Notes on improving a three-helix minibinder against the delta subunit of ATP synthase

The target is ATP synthase subunit delta, mitochondrial, from the mushroom Mycena citricolor, part of the enzyme that makes most of a cell's ATP. The sequence used may be one domain of it. All structures and outcomes below are computed, not measured, so whether any of these designs really binds is unknown.

Target sequence: MASLRLVASAVRRAPAALSLGKRGYAEASDKIKLSLALPHQSIFSSADVVQVNICAATGDMGILANHVPSVEPLRAGVVEVIESSGSKKWFVSGGFATVHPGNKLTVNVVEAAPLEEFSPEAIRTNLQEALRVAGGNGSEEDKLEARIEADVYEALQHAVASK

The starting design is a minibinder of 69 residues folded into three helices.

Starting sequence: MEEEEEEEEELLYFDFSEDDENEEEWFEKILEFLVKRGRITEEEKEEEMRKARRGYHAFYAALKKKQEQ

Co-folded model of the target and the binder:
Amino acid sequence: MASLRLVASAVRRAPAALSLGKRGYAEASDKIKLSLALPHQSIFSSADVVQVNICAATGDMGILANHVPSVEPLRAGVVEVIESSGSKKWFVSGGFATVHPGNKLTVNVVEAAPLEEFSPEAIRTNLQEALRVAGGNGSEEDKLEARIEADVYEALQHAVASK
Amino acid sequence: MEEEEEEEEELLYFDFSEDDENEEEWFEKILEFLVKRGRITEEEKEEEMRKARRGYHAFYAALKKKQEQ
Repeated sequence: MASLRLVASAVRRAPAALSLGKRGYAEASDKIKLSLALPHQSIFSSADVVQVNICAATGDMGILANHVPSVEPLRAGVVEVIESSGSKKWFVSGGFATVHPGNKLTVNVVEAAPLEEFSPEAIRTNLQEALRVAGGNGSEEDKLEARIEADVYEALQHAVASK
Repeated sequence: MEEEEEEEEELLYFDFSEDDENEEEWFEKILEFLVKRGRITEEEKEEEMRKARRGYHAFYAALKKKQEQ
């Protein structure tokens, strides 16, 4: 019987069980542990995923295994979680993504919902109104708030159109 | 040393579950932590809070109608 190590190398033919012994030897390095949390619930809790795509303040980015540690503020946009079986998307209005050492990713968001939870008609109507207020004669505070809202609605509109 | 790692680990250990006053308070705690660690300024925190308040409102207003009342 080949000792566990012989595997490593030399062998000839390790048994299939041996090649599965550290199952995740190569696959663990290909996956990340995702925790995606809202204040009152977790959508993912240390789940094995292949890749997470986020809209960081500095630009869109994809996070895979062996990504360097970082903290990224999120803009309104889509968080896409790619699992071995498929992908799922949530729209978030903001939050933070923290890439930890050891292939762990924590995404904390204020709110998240699947794209189908949103009304395309409401998005269009609310965007038009926000743009009108932002470009109007109101107070600077009203215009600033409307611009923030318009940014969210534009991101939503883009996300829904792209599916 | 690994000062950045310790800050990130402290953020990771910040318990975000169970403390459920509301979403705004939770998010503000995260931002206050970042200000304390020098990652953002107080002015940047206030800007992010304004974005979160209005962004949350916009998010909610774009959902399909159900139990918003």

Helix 1 of the binder was rich in glutamate and made few contacts. Helix 2 lay across the target's strands, with the binder's Trp26, Phe27, Ile30, Leu31 and Leu34 against a greasy surface that included the target's Pro39, Phe96 and Val110. Helix 3 did two jobs. Its Arg50, Lys51 and Arg54 faced a target helix carrying Glu145, Ile148 and Glu149, while Phe59 sat among the target's Phe91, Ala112, Ala113 and Phe118. Each candidate below was compared with the template, meaning the best design so far.

The first candidate carried one mutation, E23W. Following E23W, the binder was predicted to bind the target far more strongly, and it became the template. Glu23, on helix 2, had lain against the target's Pro39 and Val110 with the like charge of the target's Glu111 nearby. Trp23 packed on Val110. The likely reason is that a large aromatic suits this greasy patch better than an acid facing another acid. The whole pose also shifted, however: the binder's Phe14 and Phe16 gained contacts, while Arg54 lost its salt bridge with the target's Glu145, so the side chain may not deserve all the credit.

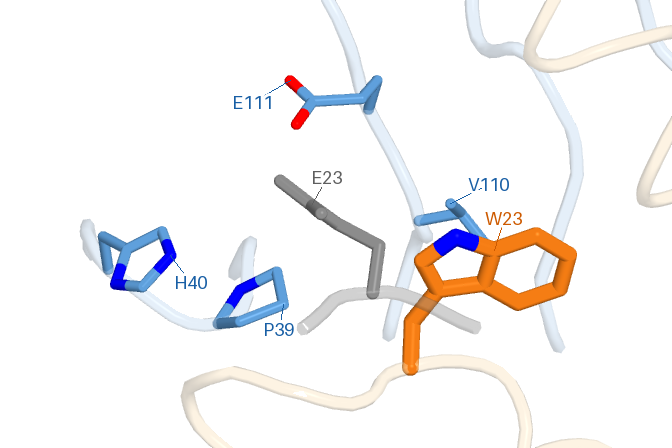
E23W, with the old side chain in gray, the new one in orange and the target's Pro39, His40, Val110 and Glu111 in blue. Here and below, any dashes link polar atoms that lie close in one sampled model; the description keeps to bonds found in a majority of the models.

The next candidate changed helix 1 with Y13L. The effect of Y13L on predicted binding was neutral, and the template stayed. Tyr13 had packed on the target's His100, and Leu13 had no steady contact with the target. Small contacts from the binder's Trp26 to Val110 and from Leu34 to Pro73 went too. Perhaps the lone contact with His100 was worth little in this pose.

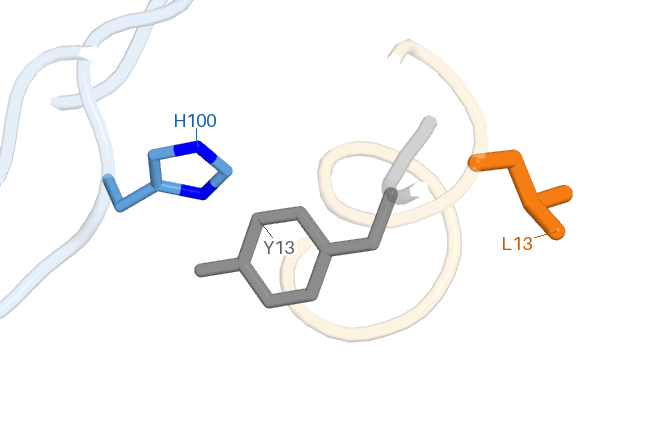
Y13L, shown beside the target's His100.

Next came E6K, also on helix 1. Here is what E6K did to this binder: it kept the predicted affinity about the same, so the template was unchanged. Neither Glu6 nor Lys6 touched the target steadily. The binder's Arg50, far along the chain, picked up salt bridges with the target's Glu141 and Glu145, but these brought no clear gain. Reversing a charge probably matters little where the side chain meets nothing.

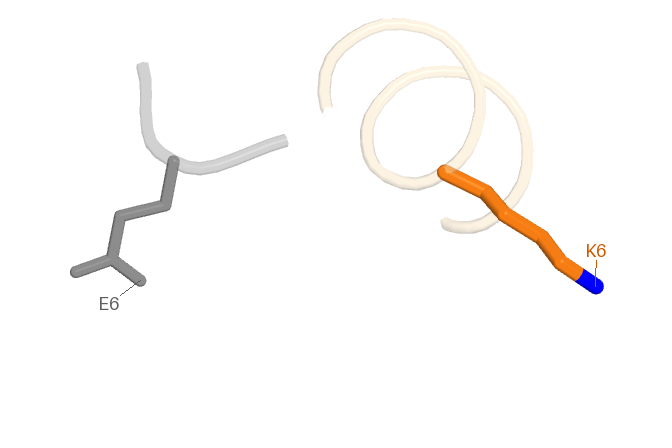
E6K, with the old binder laid onto the new pose; no target residue is close enough to be drawn.

The following candidate combined E6F, F16R and E48L. A note on E6F, F16R and E48L together: predicted binding went up, and this became the template. On helix 1, Phe6 packed on the target's Val71, where Glu6 had touched nothing. On helix 3, Leu48 packed on the target's Pro73, where Glu48 had made only marginal contact. In the loop after helix 1, Arg16 gave up most of what Phe16 had held: Ala37, Leu38, Pro39 and Asn108. The two new greasy contacts plausibly outweighed that loss, but the three mutations were not separated, so none can be credited alone.

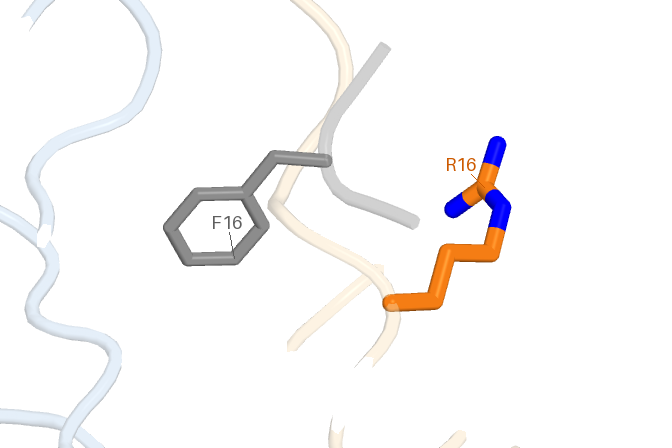
F16R, with the old binder laid onto the new pose; no target residue is close enough to be drawn.

F27Y was then tried alone on helix 2. Consider F27Y, which left predicted binding about where it was; the template was kept. Phe27 had packed on the target's Gly95, Phe96 and Val110, and Tyr27 packed on the same three. The two side chains share an aromatic ring and differ by one hydroxyl, which fits the small effect.

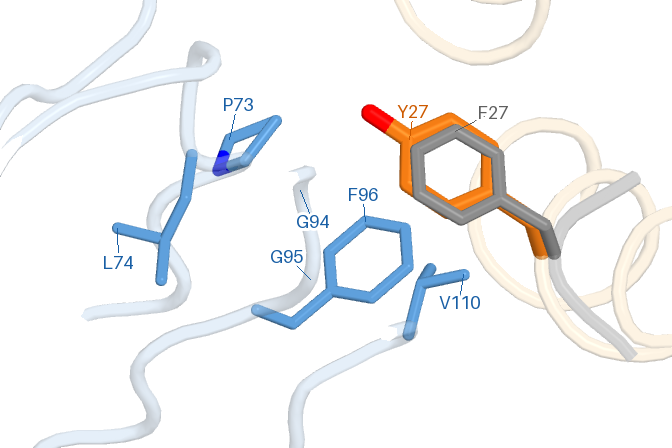
F27Y, with the target's Pro73, Leu74, Gly94, Gly95, Phe96 and Val110.

The same mutation returned in a set: D20P, F27Y and H57R. The set was unfavorable for predicted binding, and the template stayed. Residue 20, in the loop before helix 2, touched nothing steadily before or after. Tyr27 now formed a hydrogen bond to the backbone of the target's Leu74 and packed on Pro73, but lost Val110. On helix 3, Arg57 replaced a hydrogen bond to the target's Glu149 with a salt bridge. Elsewhere, the binder's Phe6 and Phe14 came off Val71, and Arg39 lost its hydrogen bond to that residue's backbone. Since F27Y alone had been neutral, the loss may lie with the other two or with the combination. A stiff proline in the loop could have disturbed the fit, but this was not isolated.

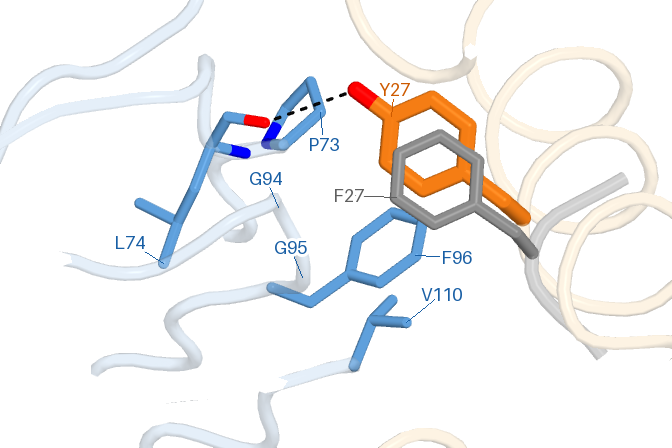
F27Y as part of the set, with the target's Pro73, Leu74, Gly94, Gly95, Phe96 and Val110.

Another set followed: F14S, W23Y and K64I. Following F14S, W23Y and K64I, the binder was predicted to bind the target more weakly, and it was set aside. On helix 1, Phe14 had packed on the target's Val71 and Thr98, and its backbone had bonded to Asn108; Ser14 had no steady contact. Tyr23 kept Val110 and added Pro39. In the loop after helix 3, Ile64 lost the lysine side chain's hydrogen bond to the backbone of the target's Glu116 but kept the packing there. Small, polar Ser14 is a plausible culprit, though the lysine's lost bond could also have contributed.

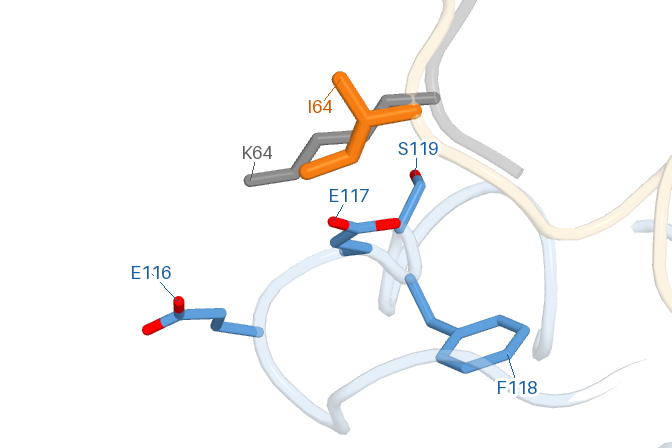
K64I, with the target's Glu116, Glu117, Phe118 and Ser119.

Three mild mutations came next: E18K, I30V and K66R. The effect of E18K, I30V and K66R on predicted binding was neutral, and the template stayed. Lys18, in a loop, only grazed the target's Pro39. Val30, on helix 2, packed on the target's Phe96 just as Ile30 had. Arg66, near the binder's end, met Glu117 as marginally as Lys66 had. Like had mostly replaced like, and the contacts hardly changed.

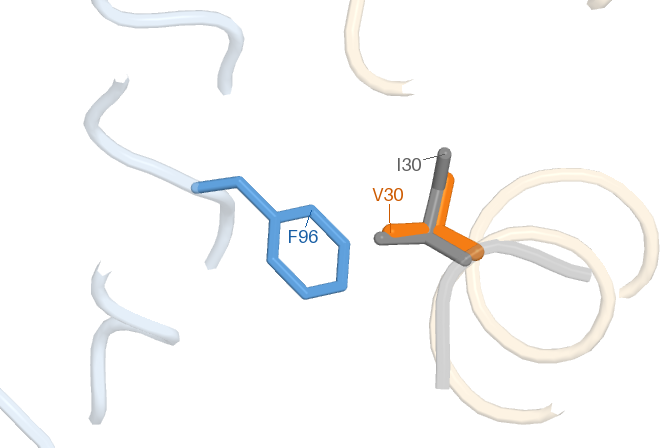
I30V, with the target's Phe96.

F59R tested helix 3 on its own. Here is what F59R did to this binder: it lowered the predicted affinity by a wide margin, and the template stayed. Phe59 had packed on the target's Phe91, Ser93, Glu111, Ala112, Ala113 and Phe118. Arg59 kept several of these and even gained a salt bridge with Glu111 and a hydrogen bond to the backbone of Ala112, but it lost Phe91 and Ser93. The likely reason is that a charged side chain is costly to bury among greasy residues, and the new polar bonds did not pay for it.

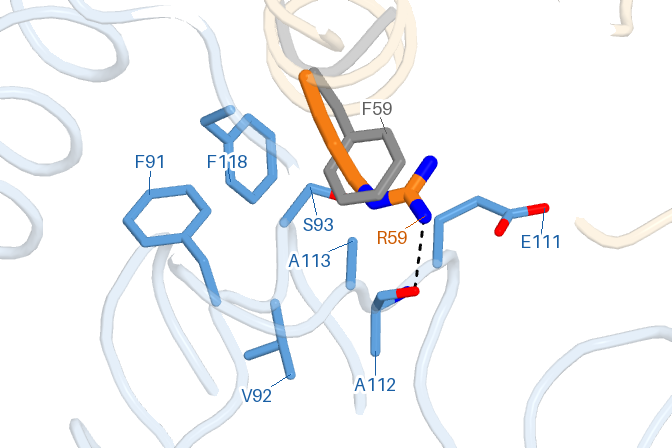
F59R, with the target's Phe91, Val92, Ser93, Glu111, Ala112, Ala113 and Phe118.

Two loop positions changed next, S17L and R39E. A note on S17L and R39E: predicted binding stayed put, as did the template. Leu17 gained packing on the target's Pro39 and Val110, where Ser17 had touched nothing steadily. Glu39 lost the hydrogen bond that Arg39 had made to the backbone of the target's Val71. A gain and a loss may have cancelled, or neither may have mattered much.

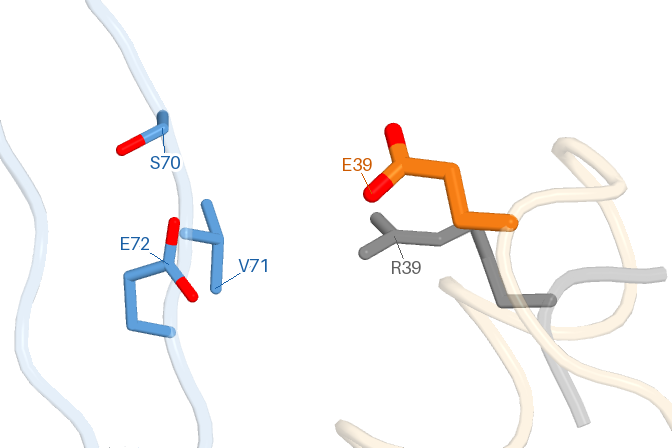
R39E, with the target's Ser70, Val71 and Glu72.

The next candidate paired E9L with F27Y. Consider E9L with F27Y, which improved predicted binding and became the template. On helix 1, Glu9 had touched nothing steadily, while Leu9 packed on the target's Val71 and Phe96. Tyr27 gained a hydrogen bond to the backbone of Gly95 and kept Val110, though it came off Phe96. Around them, the binder's Phe6 reached Thr98 and His100, while Arg39 lost its bond to Val71. Exchanging an idle acid for a greasy leucine is the likelier source of the gain, because F27Y alone had been neutral in the earlier template, but E9L was never tested by itself.

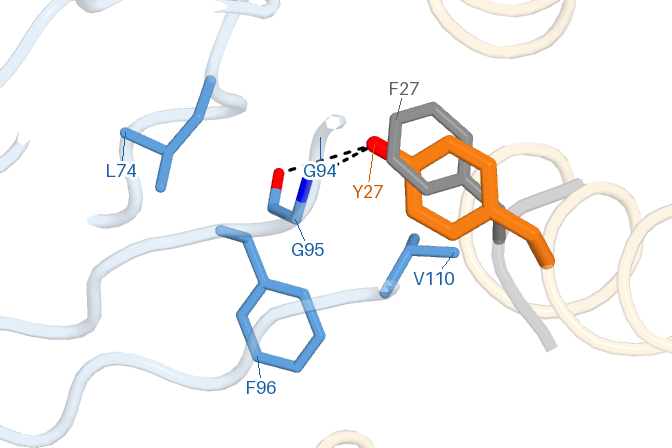
F27Y, with the target's Leu74, Gly94, Gly95, Phe96 and Val110.

Position 13 came back in Y13L, E24P and E68L. Together, Y13L, E24P and E68L were neutral for predicted binding, and the template stayed. In this pose Tyr13 did much more than at the outset: it bonded to the backbones of the target's Ala37 and Val109 and packed on Leu38, Pro39, Phe96, Asn108 and Val109. Leu13 kept only Phe96. Residues 24 and 68 had no steady contact either way. The contacts do not explain why so large a loss cost so little.

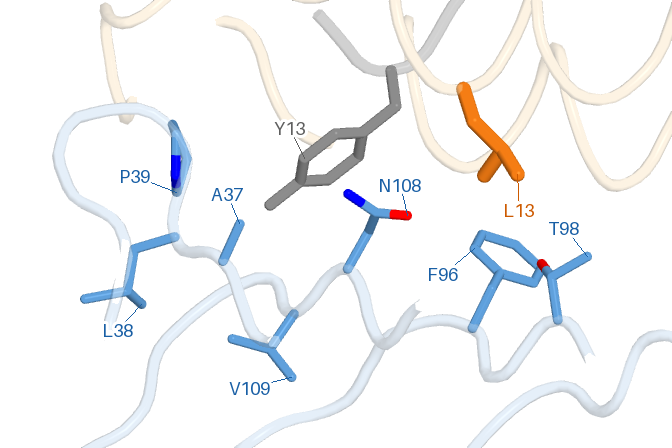
Y13L, with the target's Ala37, Leu38, Pro39, Phe96, Thr98, Asn108 and Val109.

Y13L then appeared with F6Y. Following F6Y and Y13L, the binder was predicted to bind about as strongly as before, and the template was kept. Tyr6 held Phe6's contacts with the target's Thr98 and His100, added Pro69 and Pro101, and bonded to the backbone of Ser70. Leu13 packed only on Phe96 and Asn108. The gains at position 6 may have offset the losses at 13, but Y13L had already looked harmless without them.

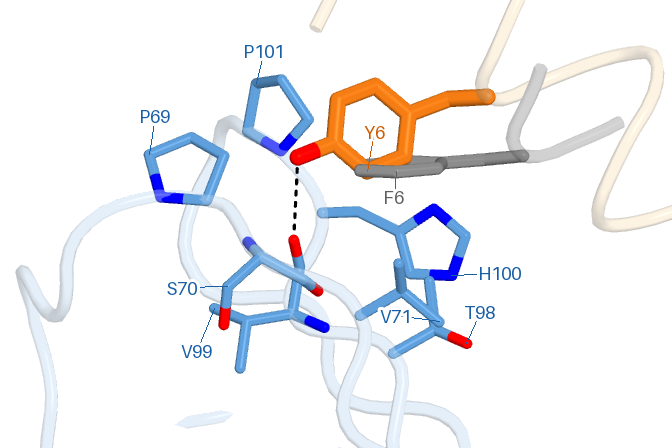
F6Y, with the target's Pro69, Ser70, Val71, Thr98, Val99, His100 and Pro101.

Y13F removed just the hydroxyl. The effect of Y13F on predicted binding was neutral, and the template stayed. Phe13 lost both hydrogen bonds to the target's backbone and kept packing on Phe96 and Asn108. It seems that those two bonds add little to the prediction.

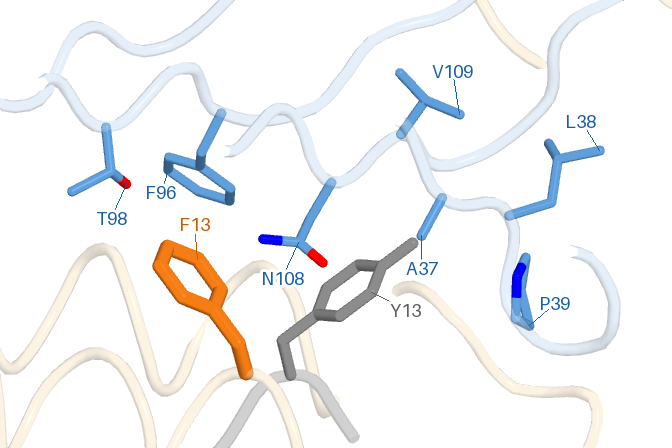
Y13F, with the target's Ala37, Leu38, Pro39, Phe96, Thr98, Asn108 and Val109.

Another set held L9F, G55Q and H57N. Here is what L9F, G55Q and H57N did to this binder: they lowered the predicted affinity, and the template stayed. Phe9 lost Leu9's contacts with the target's Val71 and Phe96. On helix 3, Gln55 gained packing on Ala76 and Val152 and hydrogen bonds to the backbones of Ala76 and Ser93, while Asn57 all but lost the bond His57 had made to Glu149. The pose shifted, and Phe6 came off Thr98 and His100. Bulkier side chains at 9 and 55 may have forced that shift, but the set does not say which mattered.

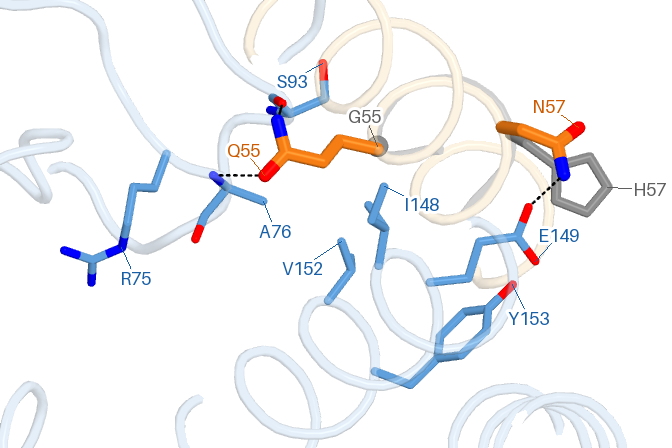
G55Q and H57N, with the target's Arg75, Ala76, Ser93, Ile148, Glu149, Val152 and Tyr153.

A58P put a proline into helix 3. A note on A58P: predicted binding went down a long way, and the template stayed. Ala58 had packed on the target's Val152 and Tyr153. Pro58 kept both and added Glu149, yet Arg54 lost its packing on Glu149 and His57 its hydrogen bond there. Proline fits poorly inside a helix, so the likely harm was to the binder's own shape rather than to the contacts at 58.

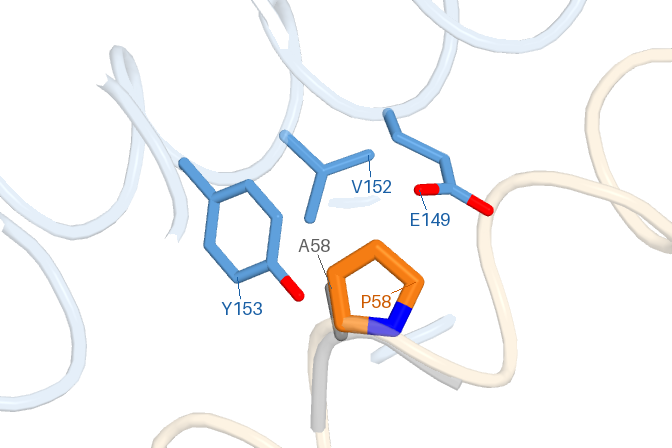
A58P, with the target's Glu149, Val152 and Tyr153.

The overall best was therefore the candidate that brought in E9L and F27Y. It also carried E23W, E6F, F16R and E48L from earlier templates, and it was predicted to bind far more strongly than the starting design.

Final sequence: MEEEEFEELELLYFDRSEDDENWEEWYEKILEFLVKRGRITEEEKEELMRKARRGYHAFYAALKKKQEQ

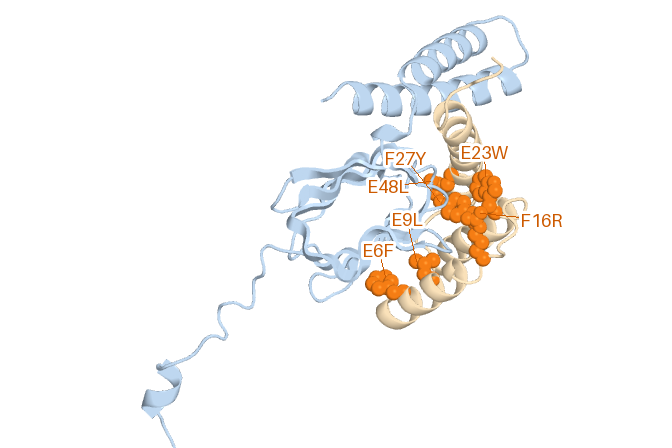
The whole final complex, with the target in pale blue, the binder in pale orange and the side chains that differ from the start as orange spheres.

What, then, do the predictions favor against this target? They favor greasy side chains facing its strands. Position 23 wants a large aromatic near Val110, and tryptophan there gave the clearest gain. Position 59 wants phenylalanine, and a charge there should be avoided even when it finds a partner. Position 27 accepts phenylalanine or tyrosine. Leucine at 9 and 48 and an aromatic at 6 look helpful near Val71, Pro73 and Thr98, though each arrived in company. Position 13 is forgiving: tyrosine, phenylalanine and leucine scored alike. On helix 3, position 58 wants a small residue that keeps the helix intact, not proline. Arg50, Lys51 and Arg54 suit the target's acidic helix by charge, but they were never mutated, so their worth is inferred from contacts alone. Finally, count contacts with caution: some mutations lost many at little cost, and others kept most and still fared badly.